Researcher: The target is toxin Tpa8 from Tityus pachyurus: ESLKNGYPVIEGGGSPDYGESAECGSEDSNSADNFCNDICTNVGGKSGDCCLGSCFCFDLPDEQKTVEVMDRTKEYCEFVE

The starting minibinder is: QSPLLAHFDDNDPAQREAKKKLINLARDMKKAIRRRPGEDVDKIIDLALKVFEDILKFLGISKVTSEILTEVAKLYLEEQLKNN

In silico complex, binder last:
């Protein structure tokens, strides 16, 4: 099956915005992106960035649950990477 | 903090969240412009506003309020990118 991009559902995640996804809305953009890259690779993704205040992951395995978001949000997060 | 953000009602949890999302949208856009010098800024703002409209619908914000907040968001994004 193909890989997927999205906001991973993380056990113990506390973001009310995107279910149980990791929050990264800190003021330091570089630290937020580095944090999200670590989060995303720990759940089997290739990489990750902070998008809209939550960690958005690239190339997640199909079995990793992701938060249901509108298609335009995914397009945006893939564009601003 | 931009005075434009005062148009969001902090006593309304949905508008509080919408404000937070707008701030993050602006941060995302600044990053994208930095990574892609020469990209059409008006096109990037248009994409961000469409995403913001989707966020307002997801949050259940009324159509009337959403029209107001979307206009505020456009001005805010233009302010943030022109003062970069």
């Amino acid at each position: 099956e193909s890989l997927k991009n999205g906001y991973p559902v993380i056990e113990g995640g506390g973001s009310p915005d995107y279910g149980e996804s990791a929050e990264c809305g800190s003021e330091d953009s570089n630290s937020a992106d580095n944090f999200c890259n670590d989060i995303c690779t720990n759940v089997g993704g290739k990489s990750g960035d902070c998008c809209l205040g939550s960690c958005f992951c690239f190339d997640l395995p199909d079995e990793q649950k992701t938060v249901e978001v509108m298609d335009r949000t995914k397009e945006y997060c893939e564009f601003v990477e | 903090q931009s005075p434009l953000l005062a148009h969001f009602d902090d006593n309304d949890p949905a508008q509080r969240e919408a404000k937070k999302k707008l701030i993050n949208l602006a941060r995302d856009m600044k990053k994208a412009i930095r990574r892609r010098p020469g990209e059409d800024v008006d096109k990037i703002i248009d994409l961000a506003l469409k995403v913001f409209e989707d966020i307002l619908k997801f949050l259940g914000i009324s159509k009337v309020t959403s029209e107001i907040l979307t206009e505020v968001a456009k001005l805010y994004l233009e302010e943030q990118l022109k003062n970069n």

Modeller: All structures and binding outcomes here are computed predictions, untested by experiment.

Researcher: The first round is L75→Q, in the binder's fourth helix, where the leucine makes no lasting contact with the target. What happens?

Modeller: It is predicted to be harmless, with no gain, so the starting design remains the current lead. Glutamine does not engage the target either, which probably explains the indifference.

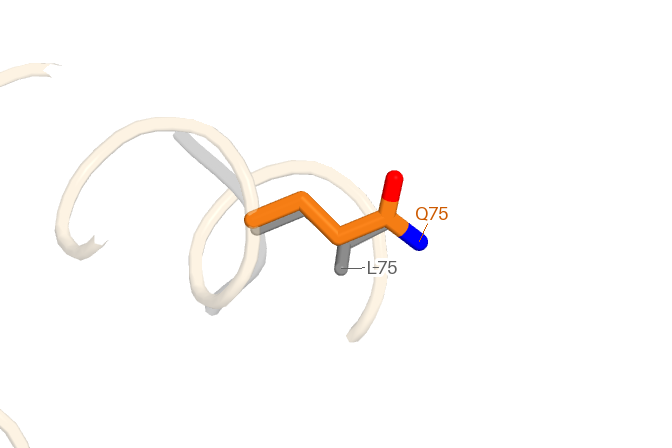
L75→Q, with the old side chain gray and the new one orange; target residues, blue in close-ups, are too distant to appear here. The close-ups each come from a single predicted structure, whose polar contacts are dashed; the discussion ignores those that don't recur across predictions.

Researcher: Binder D54, in helix 3, rests against target M70 and forms a salt bridge with target R72. What about D54→E?

Modeller: That is expected to hurt, so D54 stays. Glutamate keeps both interactions and also lies against R72, so its contacts don't explain the loss. Perhaps the extra methylene makes the same salt bridge harder to hold in place.

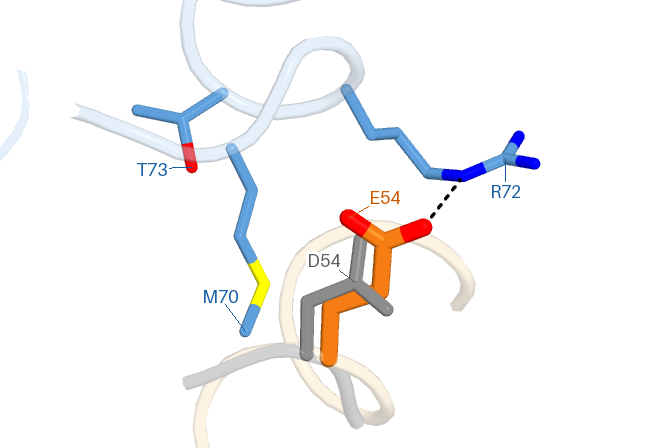
D54→E beside target M70, R72 and T73.

Researcher: Binder K50, a turn away, also touches target R72. How does K50→W fare?

Modeller: The modelled interface deteriorates sharply, and the mutation is dropped. The binder can no longer be placed reliably, leaving no new contacts to read. The bulky indole ring may not fit beside R72.

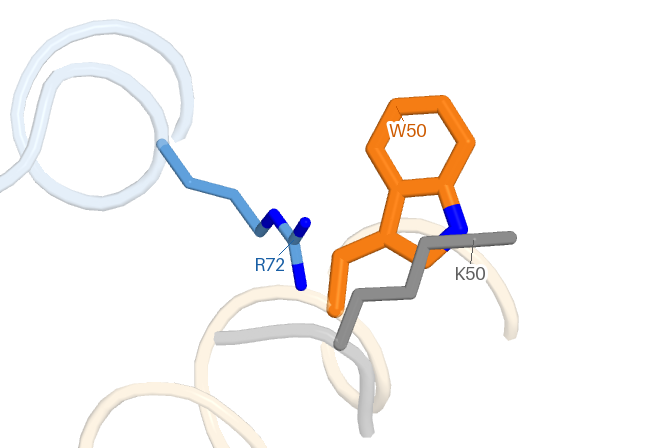
K50→W beside target R72.

Researcher: And K50→D, reversing the charge next to that arginine?

Modeller: Predicted binding is about the same, and the current lead keeps lysine. Aspartate still touches target R72 but forms no salt bridge. Opposite charges can evidently be neighbours without a net benefit.

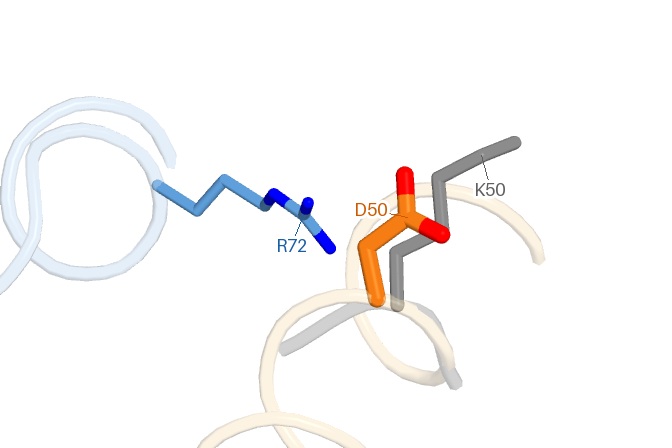
K50→D with target R72.

Researcher: In helix 2, binder K21 leans on target Y18 and hydrogen-bonds to the backbone of target L52. What does K21→F do?

Modeller: It is expected to hurt slightly and is not kept. Phenylalanine contacts target D17, Y18 and L52, but the hydrogen bond goes. Binder L25 also loses its contact with target L52 and its backbone hydrogen bond to target Y76, so the ring may disturb nearby packing.

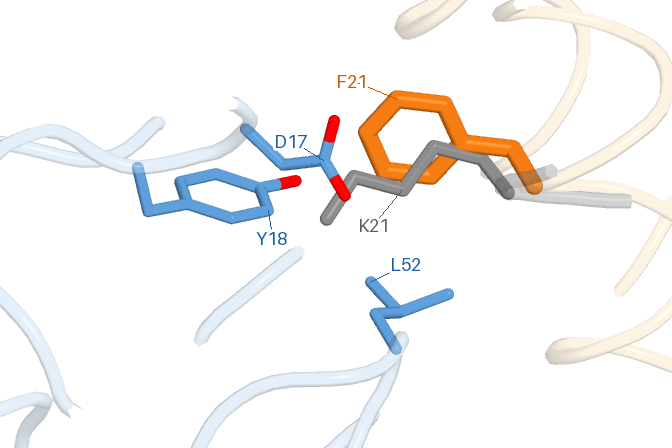
K21→F among target D17, Y18 and L52.

Researcher: Binder V64, in helix 4, has no consistent partner on the target. What comes of V64→D?

Modeller: The mutation is predicted to be harmless, though it is not adopted. Aspartate also stays out of the interface, and the contacts that come and go elsewhere seem to balance.

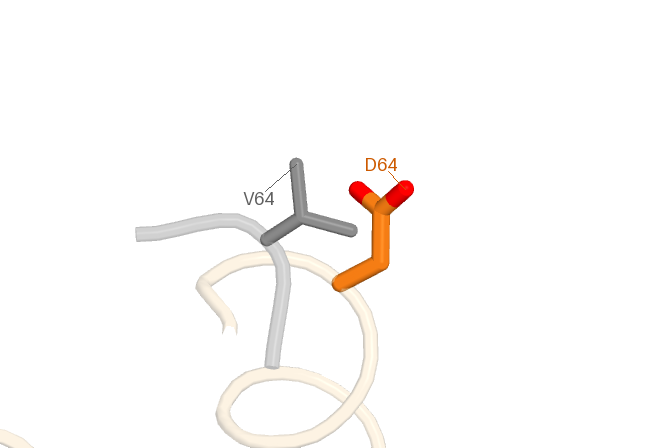
V64→D, with no target residue near enough to show.

Researcher: What if D54→F replaces the binder aspartate that meets target M70 and pairs with R72?

Modeller: By the model, that design is less likely to bind, and it is set aside. No trustworthy bound arrangement emerges. Phenylalanine cannot form the salt bridge, and together with the glutamate result, this suggests that both charge and size matter here.

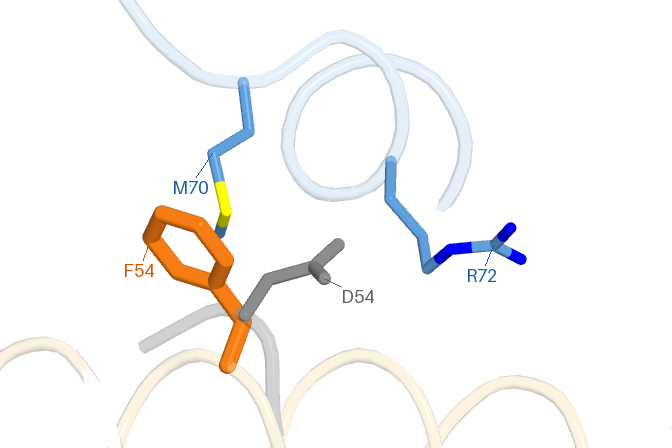
D54→F near target M70 and R72.

Researcher: Back at binder K21, with its contacts to target Y18 and the L52 backbone, how about K21→N?

Modeller: The modelled interface holds level, so the current lead is unchanged. Asparagine only grazes target L52. The lysine's hydrogen bond therefore looks dispensable, and its loss alone is unlikely to explain the phenylalanine result.

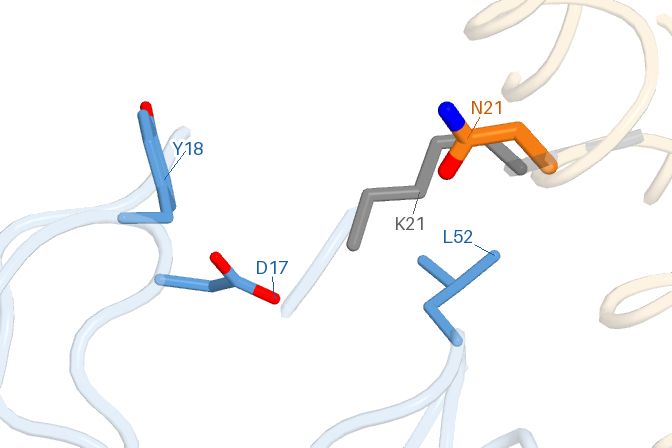
K21→N with target D17, Y18 and L52.

Researcher: Binder L25, in helix 2, sits against target L52 and Y76, and its backbone hydrogen-bonds to that tyrosine. What follows from L25→W?

Modeller: It is predicted to be very harmful, so leucine stays. The model finds no dependable way to seat the binder. Both residues are hydrophobic, but tryptophan is probably too large for the space that leucine fills.

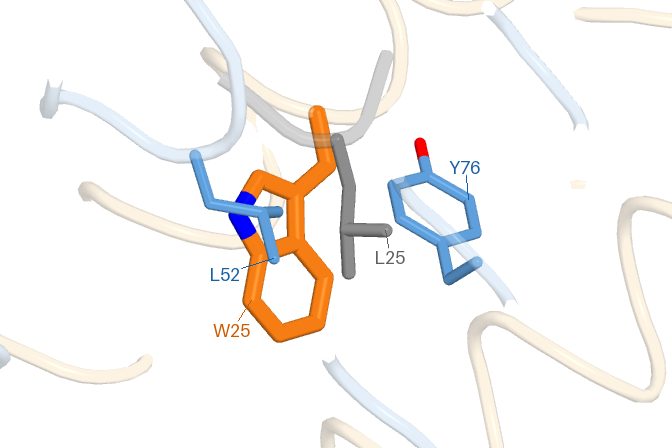
L25→W beside target L52 and Y76.

Researcher: Its neighbour, binder N24, lies against target L52 and G53. What does N24→F give?

Modeller: The modelled interface improves slightly, making this the current lead. Phenylalanine keeps both contacts and reaches target G25, while binder K21 loses touch with target Y18. A nonpolar side chain plausibly suits this patch of leucine and glycines better than an amide does.

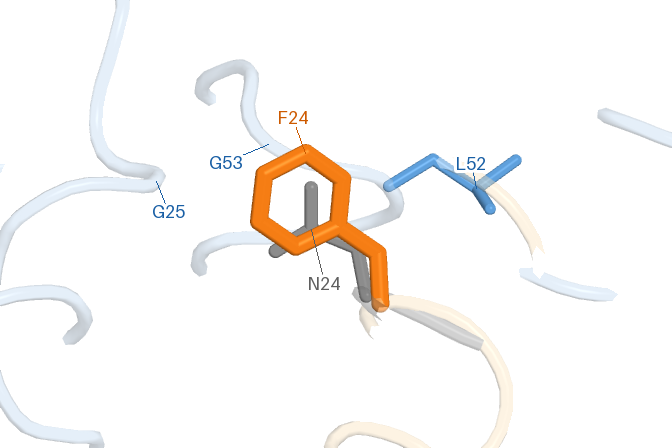
N24→F with target G25, L52 and G53.

Researcher: Binder D28, also in helix 2, hydrogen-bonds to target Y76 and the L52 backbone, and nestles against Y76 and V80. What about D28→N?

Modeller: This is expected to help, and it joins F24 in the current lead. Asparagine hydrogen-bonds to the backbones of target C50 and L52 and touches C51, Y76 and V80. Target Y76 now bonds to the backbone of binder M29, while binder K31 gives up its bond to target C50. Unlike aspartate, asparagine can donate hydrogen bonds from its side chain, which likely suits the target backbone and avoids partly burying a charge.

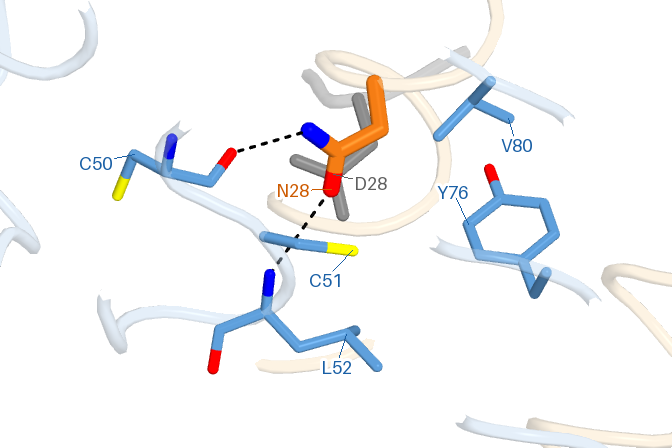
D28→N among target C50, C51, L52, Y76 and V80.

Researcher: Binder F24 now covers target G25, L52 and G53. How does F24→L compare?

Modeller: It is expected to be a slightly stronger binder and becomes the current lead, retaining N28. Leucine touches only target L52, so the contacts don't account for the gain. A smaller hydrophobic group may simply settle there more easily.

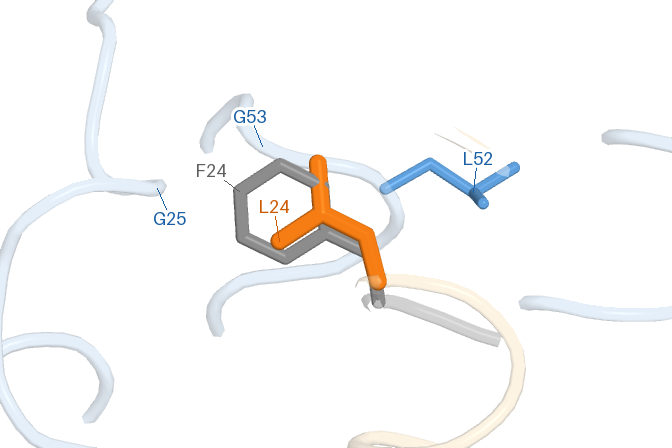
F24→L beside target G25, L52 and G53.

Researcher: Binder K21 still has its hydrogen bond to the backbone of target L52. What is the effect of K21→E?

Modeller: The modelled interface deteriorates, and lysine is retained. Glutamate merely brushes L52, and contacts gained elsewhere do not compensate. Asparagine loses the same bond without penalty in the starting design, so the likelier culprit is negative charge near target D17.

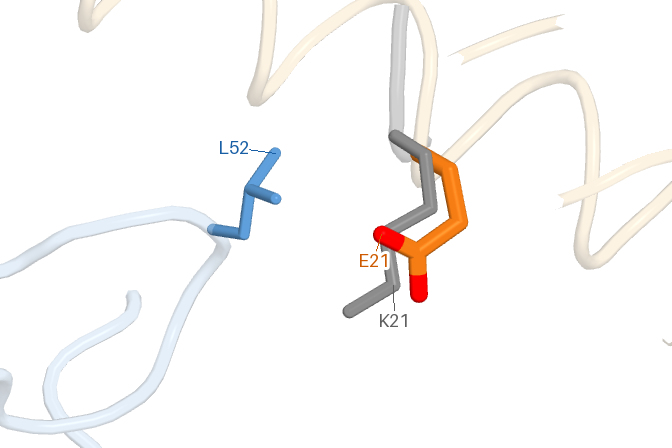
K21→E next to target L52.

Researcher: And K50→E, where the binder's lysine lies alongside target R72?

Modeller: Expected binding hardly moves, so the current lead stands. Like aspartate, glutamate touches R72 without a salt bridge, again suggesting that charge matters little at this position.

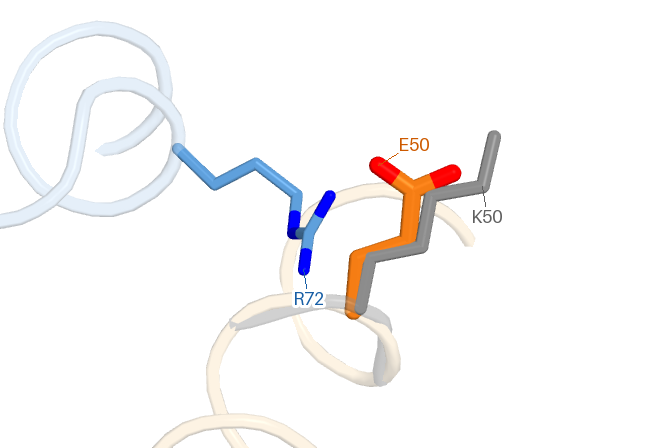
K50→E alongside target R72.

Researcher: Which design comes out best overall?

Modeller: The one carrying N24→L + D28→N. By the model, it is far more likely to bind than the starting design, although confidence in its interface is moderate.

Its sequence is: QSPLLAHFDDNDPAQREAKKKLILLARNMKKAIRRRPGEDVDKIIDLALKVFEDILKFLGISKVTSEILTEVAKLYLEEQLKNN

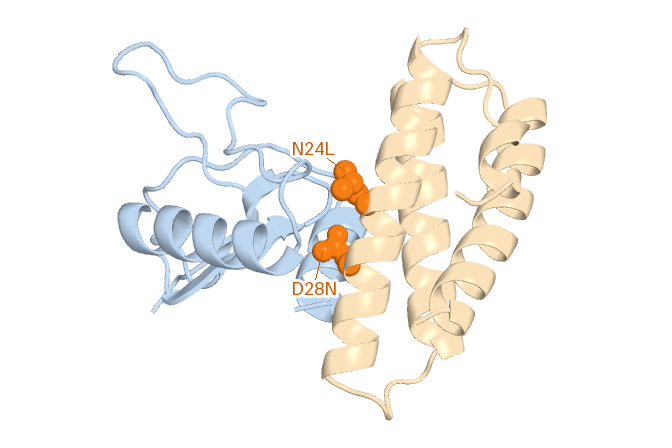
The final complex, with the target pale blue, the binder pale orange and the N24→L + D28→N side chains as orange spheres.

Researcher: What does this target want from a binder?

Modeller: The predictions favor binder helices 2 and 3 covering target L52, Y76, F79 and V80. On the binder, they prefer a hydrophobic residue at 24, leucine at 25, asparagine at 28 to bond with the target backbone, and the short aspartate at 54 to pair with target R72. Binder A32, I44, L47 and V51 add nonpolar packing, and binder K31 and R35 form salt bridges with target D33, though no mutation tests these.

The predictions disfavor tryptophan at binder positions 25 and 50, glutamate or phenylalanine at 54, and glutamate or, more mildly, phenylalanine at 21. Reversing the charge at 50 or making the noncontacting positions 64 and 75 polar brings no expected gain.